A surface made largely of loops poses an awkward chemical problem: exposed aromatic rings lie beside charged side chains and bare backbone groups, and a binder has to cover the greasy parts without leaving the polar ones stranded. The site here was such a surface, on the PEP-CTERM sorting domain-containing protein of Albitalea terrae, and the binder was a helical minibinder of 89 residues.

Target sequence: MACTGSRRVRSWVVGAAFAALGVAAAPAQASTFWLGDVSSPKTLSWSRSGLLGPFDDHLLFTVTSSQPLVFSGFVSTGISRRSFILDMEGDLLQSDGSVLEAGDAQTVFTPEGWPSRDISFASFSLASGSYVLRIHGTETSAFPDVPITGQYTGTVSFAPVPEVQTWAMLLVGLAAVGWLRAWRGKTR

Starting binder: SNREELLELVNRLIDEFKKKLGPEYARFLELQRQLMEEAKDNPEALPAFVRPFIELAEEIAERSGKYEEFKEYIEELEKKLEEVEAELQ

This is the structural model for those sequences.
């Protein structure tokens, strides 16, 4: 958020308490997509459109780098007005289906009350192997007679693991000083 | 209170959509109502959620060809929203 100054943005952050929104959704069939092979640091992006009702996307990728890579990611519906995916969640899985990292899903609102459903994946070190990014939810359209379809976009980044001394210096610096624990009032 | 009356009018309009058009036409509005329920104790947030609700309700009513059957309900809701917004001043 460049140039925000001391003026605050009128956005509301609502936690992932919308699980009840998809109560009557039909069962989703899994859809599988090849996201790519990651042999060196890079960024991969994808988008999904035409979503109607429940979906369960499995985005497959491999890491073939000789060194571990730091995974991070962000998935968003963007601001939506006539099609919502308010229960969208995501997980980073191993090939056996076990969860390596649950995405942090939040719904953010514009000042006019229009939502965006966003999922953040915090940095996580990945060794070589096969992985699945699972993104799922239920699209709800405002007009059942002419359904407006939902969409989301995603970006995942793979960065080198910092060298030990660099990593140690970075952690010490962040812990000691310039880290803005900013305006976030965690409970107590 | 005006905020409790606002939410009651929202619920009443949803019920009219279910009754006159069927539950599938109210489903999207019910999602928005759930957002309002979670925000009802935040005076600035509640009106902001009600405004897009009214906009979508008008669009659904117009597309259905039955806008006149919802017009009075929508107008009553807009009036109550204005009363709630005035209290926040």

Nothing here was measured: the structures were predicted, and each effect on binding reflects a model's assessment of the interface.

At the start, the binder met the target through its second and third helices. On helix 2, binder F28 lay among target R82 to F84 and T140 to A142, while binder L35 rested against target L86 and F109. Helix 3 ran past target W114 and F143, with binder E59 and R63 forming salt bridges to target R82 and D145, respectively. Each round was built on, and compared with, the best design so far, called the reference.

Round 1 swapped P to N at position 52, in helix 3, and was computed to be favorable. The proline had rested against target G113 and W114. Asparagine kept the W114 contact and hydrogen-bonded to the backbone of target E112 and G113, so its amide plausibly satisfied loop groups that proline could not. The pose also shifted, with binder R27 and E38 gaining hydrogen bonds to target T140 and T107, so the benefit may not have been purely local. N52 was carried forward.

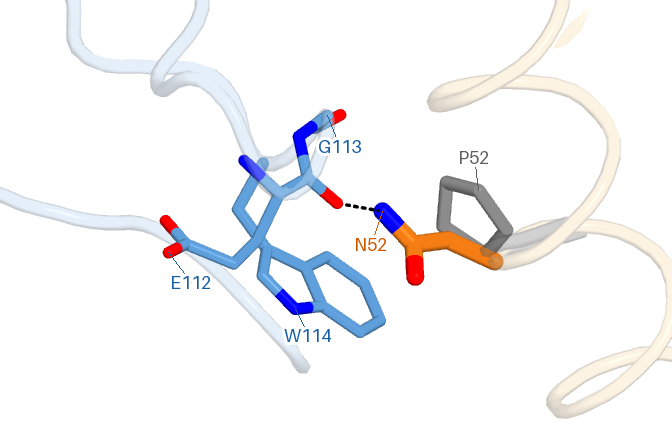
P to N at position 52 beside target E112, G113 and W114, with the old side chain in gray, the new one in orange and target residues in blue. Only one of the repeated predictions is pictured each time, with dashes for its possible hydrogen bonds; the discussion ignores those that don't recur across predictions.

In round 2, A to S at position 48 of helix 3 was computed to be neutral. Both residues touched target E112, and serine added a hydrogen bond to the backbone of target P111. A bond at an exposed loop may do little more than replace one to water. The reference kept its alanine.

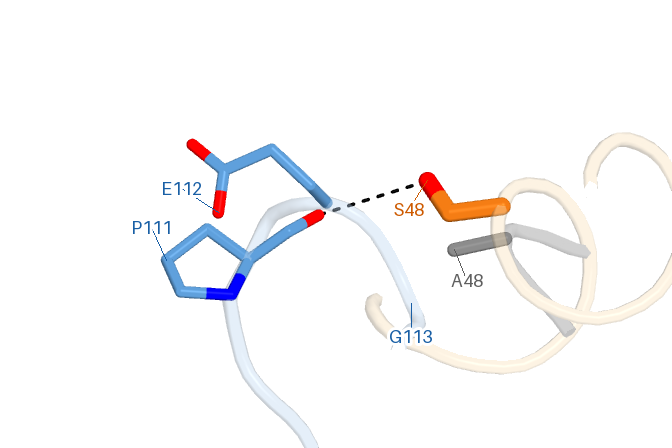
A to S at position 48, with target P111, E112 and G113.

F to M at position 49, also in helix 3, came out as favorable in the computation for round 3. Phenylalanine had only grazed target F109 and G113, whereas methionine settled against both, suggesting that a flexible chain followed this loop better than a rigid ring. Elsewhere, binder R27 gained a salt bridge to target D87, and binder E38 lost its bond to target T107. M49 joined the reference.

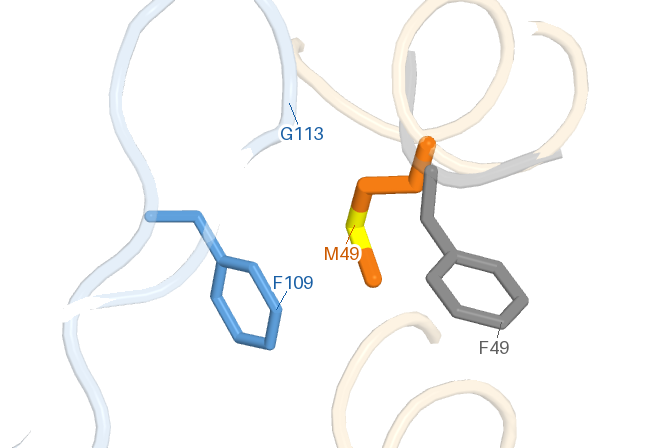
F to M at position 49, next to target F109 and G113.

Round 4 tried E to D at position 59, further along helix 3, and the swap was computed to be strongly unfavorable. Aspartate kept both the salt bridge to target R82 and the contact with target F143, so the contacts did not explain the loss. Being one methylene shorter, it may have reached those partners with poorer geometry. E59 stayed.

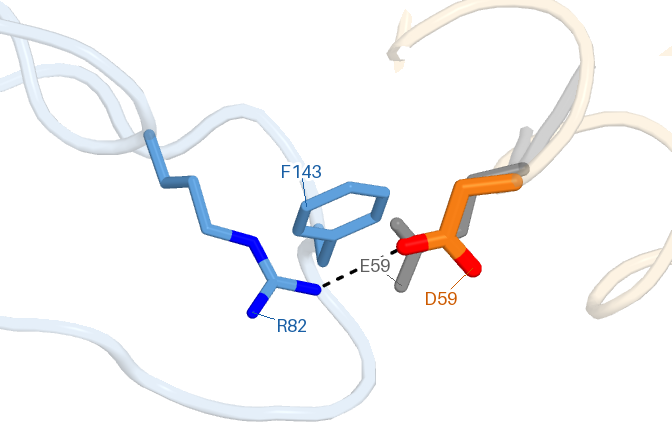
E to D at position 59, with target R82 and F143.

The computed effect of round 5, R to E at position 27 in helix 2, was unfavorable. Arginine had formed a salt bridge with target D87, touched T138 and hydrogen-bonded to T140. Glutamate retained only a contact with T140, the pose moved, and binder L56 came away from target W114. Placing a negative charge near target D87 was a possible cause, and the swap was dropped.

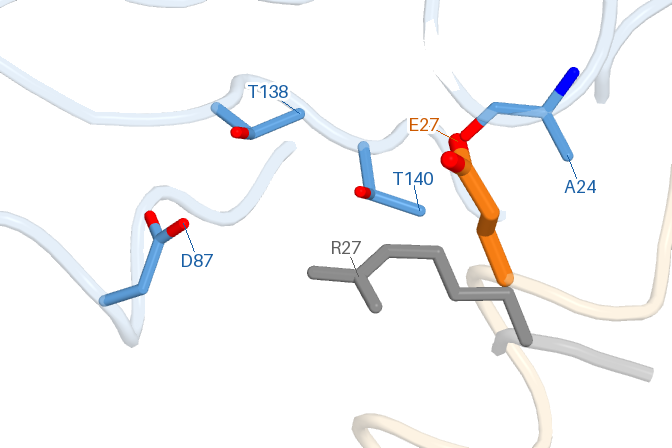
R to E at position 27, near target D87, T138 and T140.

Round 6 combined L to Y at position 35, in helix 2, with M to F at position 49, a pair computed to be strongly unfavorable. Tyrosine kept leucine's contacts with target L86 and F109, reached P115 and hydrogen-bonded to the G113 backbone. The restored phenylalanine lost methionine's contact with target F109 and only skimmed G113. Undoing round 3 probably contributed, though this round could not separate the swaps. Neither was kept.

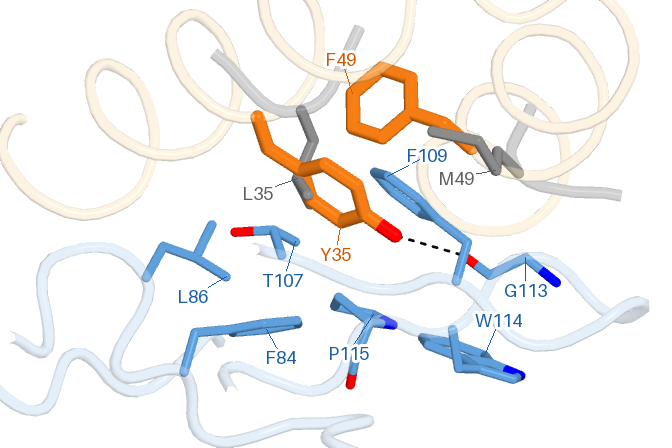
L to Y at position 35 and M to F at position 49, among target L86, F109, G113 and P115.

In round 7, F to L at position 28 in helix 2 was computed to be highly unfavorable. The phenylalanine had lain against target F84, S141 and A142. The leucine variant could not be placed reliably on the target, so its contacts were unknown. A broad, flat ring may have been needed to bridge these separate stretches of the target chain, and F28 remained.

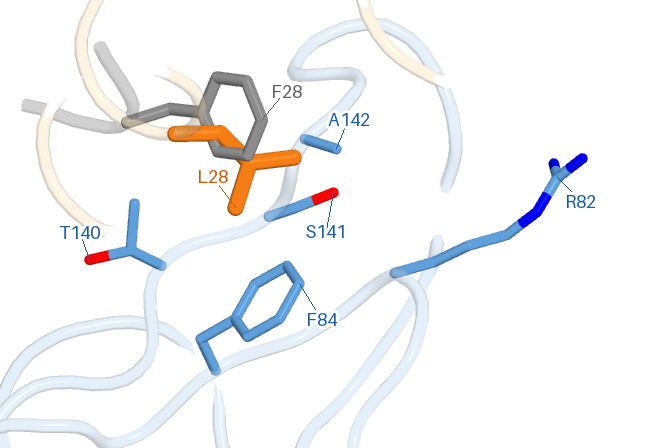
F to L at position 28, with the variant laid onto the earlier design's pose near target F84, S141 and A142.

N to Y at position 52 followed in round 8, with a strongly unfavorable computed result. Asparagine's hydrogen bonds to the backbone of target E112 and G113 gave way to a bond to the backbone of target R81, and the ring touched R81, F84, G113, W114 and P115. The pose shifted, however, and binder L56 lost target W114. The bulky ring apparently won its contacts by displacing a better arrangement. The reference kept N52.

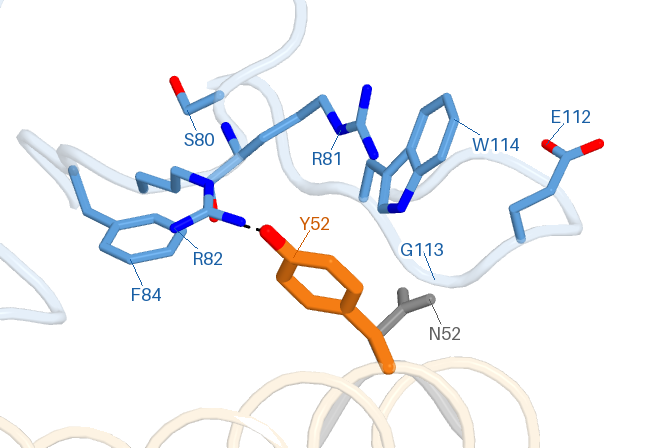
N to Y at position 52, with the old binder laid onto the new pose near target R81, F84, E112, G113 and W114.

Round 9 paired R to L at position 27 with L to I at position 56, in helix 3, and was computed to be unfavorable by a wide margin. Leucine at 27 still touched target T140 but could not reproduce arginine's hydrogen bond to it or the salt bridge to target D87. At 56, leucine's contacts with target W114 and F143 were replaced by glancing ones with R81, W114 and A142. Binder L31 also lost target T140. Either swap could have been responsible, and both were discarded.

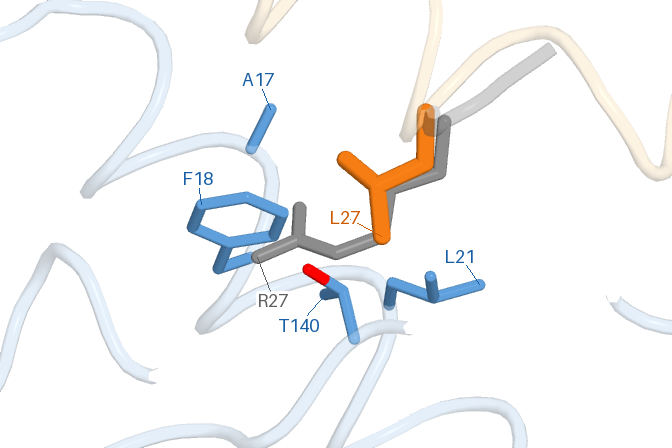
R to L at position 27, with the old binder laid onto the new pose near target A17, F18, L21 and T140.

For round 10, L to R at position 35 was computed to be strongly unfavorable. Leucine had sat against target L86 and F109, while the arginine variant yielded no trustworthy binding geometry. With no new contacts to inspect, the likely reading was that a charged group was costly to bury in this nonpolar patch. L35 was retained.

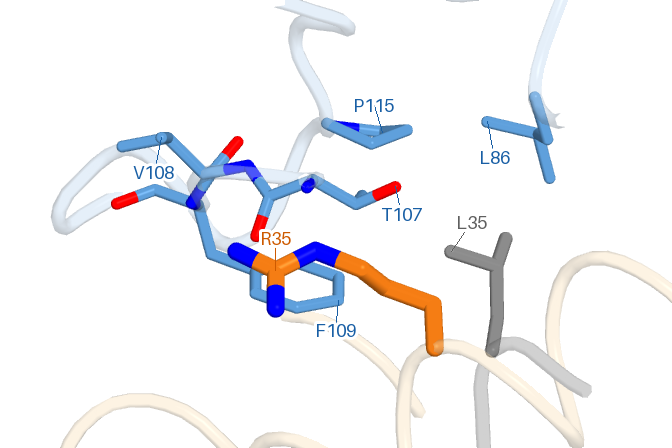
L to R at position 35, with the variant laid onto the earlier design's pose near target L86, F109 and P115.

Round 11 returned to A to S at position 48, which this time was computed to be favorable. Alanine had only brushed target P111, E112 and G113, and serine made firmer contact with E112. Binder F28 regained target R82, S83 and T140, while binder R27 lost its salt bridge and hydrogen bond, which evidently were not essential. The background differed from that of round 2 only by M49, so the value of the serine seemed to depend on its neighbor. S48 entered the reference.

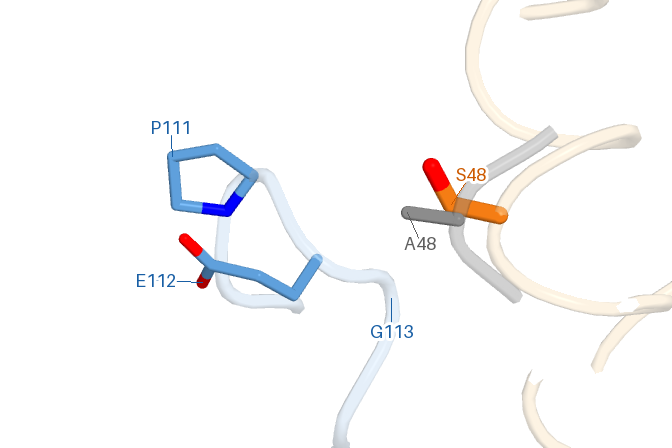
A to S at position 48, alongside target P111, E112 and G113.

In round 12, N to D at position 11 and L to I at position 56 were together computed to be favorable. Position 11, in helix 1, had no lasting contact with the target before or after. At 56, isoleucine kept target W114 and exchanged F143 for R82, and binder R63 lost its salt bridge to target D145. The branched side chain may have fitted better here than in round 9, but an indirect effect of D11 could not be excluded. Both swaps were carried forward.

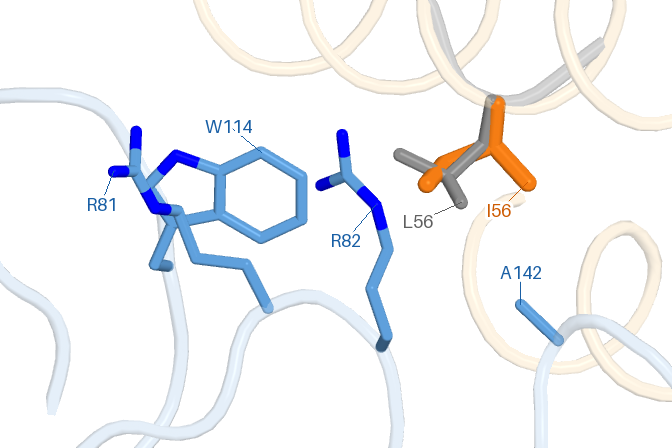
L to I at position 56, with the old binder laid onto the new pose near target R81, R82, W114 and A142.

R to V at position 63 in helix 3 made no appreciable computed difference in round 13. Valine touched target F143 just as arginine had, and binder Y25 gained a hydrogen bond to target D145. With its salt bridge already gone, the arginine seemed to supply mostly nonpolar contact, which valine could also offer. The reference was unchanged.

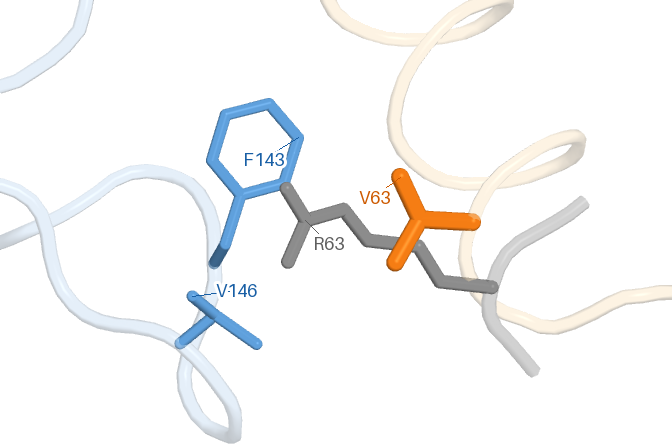
R to V at position 63, with target F143 and V146.

Round 14 brought Y to F at position 25, in helix 2, and E to N at position 59, and the combination was computed to be unfavorable. Either ring at 25 lay against target P144. Asparagine at 59 kept target F143 but lost the salt bridge to R82. Binder I56 also left target W114, although binder R63 recovered its bridge to target D145. The missing charge at 59 was a reasonable suspect, but it was not tested alone. Neither swap was adopted.

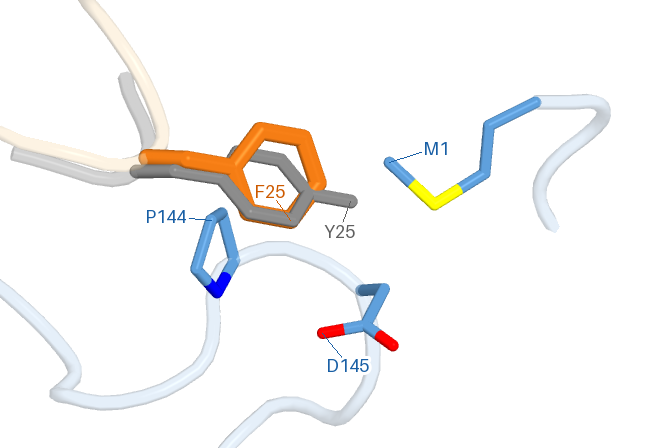
Y to F at position 25, near target P144 and D145.

E to H at position 59 and R to K at position 63, made together in round 15, were computed to be strongly unfavorable. Histidine touched target F143 without bridging to R82, and lysine lost arginine's contact with F143 and found no stable partner. The binder moved, with its F28 leaving target R82 and reaching F143 and P144. This again suggested a need for glutamate at 59, though the lysine may have shared the blame. The reference stood.

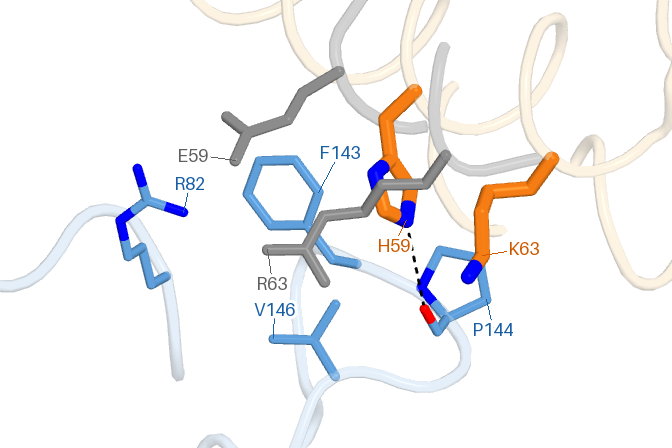
E to H at position 59 and R to K at position 63, with target R82, F143, P144 and V146.

Round 16 tested L to Y at position 35 alone, and its computed effect was about neutral. Tyrosine kept target F84, L86 and F109 but lost P115, while binder N52 regained a hydrogen bond to the backbone of target G113. The patch thus appeared to accept an uncharged ring, which pointed to F49 or the combination as the trouble in round 6, although the background had since changed. Leucine stayed.

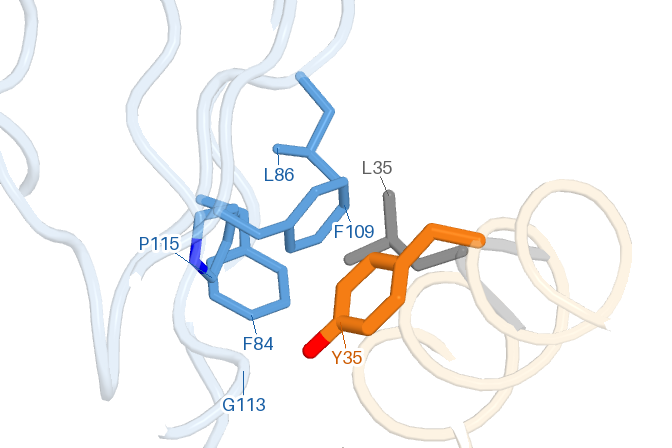
L to Y at position 35, with the old binder laid onto the new pose near target F84, L86, F109 and P115.

The best design overall was the reference set in round 12, carrying D11, S48, M49, N52 and I56. It was computed to be far more favorable than the start, and its interface was predicted with confidence.

Final binder: SNREELLELVDRLIDEFKKKLGPEYARFLELQRQLMEEAKDNPEALPSMVRNFIEIAEEIAERSGKYEEFKEYIEELEKKLEEVEAELQ

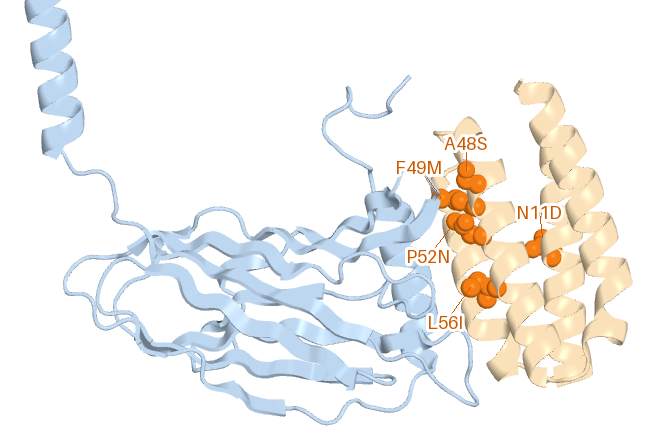
The whole final complex, with the target in pale blue, the binder in pale orange and the side chains that differ from the start as orange spheres.

The predictions favored a binder that met this target with a nonpolar face on helix 2. That meant phenylalanine at 28 to span target R82 to F84 and T140 to A142, and leucine or tyrosine at 35 against target F84, L86 and F109, with the untested L31 between them. On helix 3 they favored flexible methionine at 49 against target F109, serine beside it at 48, and compact asparagine at 52 to hydrogen-bond to the target backbone at E112. Position 56 covered target W114 with an aliphatic chain, though isoleucine was favored only in company with D11, and position 59 did best as glutamate paired with target R82. Position 63 accepted valine as readily as arginine.

The predictions disfavored shrinking 28 to leucine, shortening 59 to aspartate, and placing glutamate at 27, arginine at 35 or tyrosine at 52, along with the paired swaps that removed the charge at 27 or 59. Against these loops, side chains of suitable size, reach and polarity were computed to matter more than extra contacts.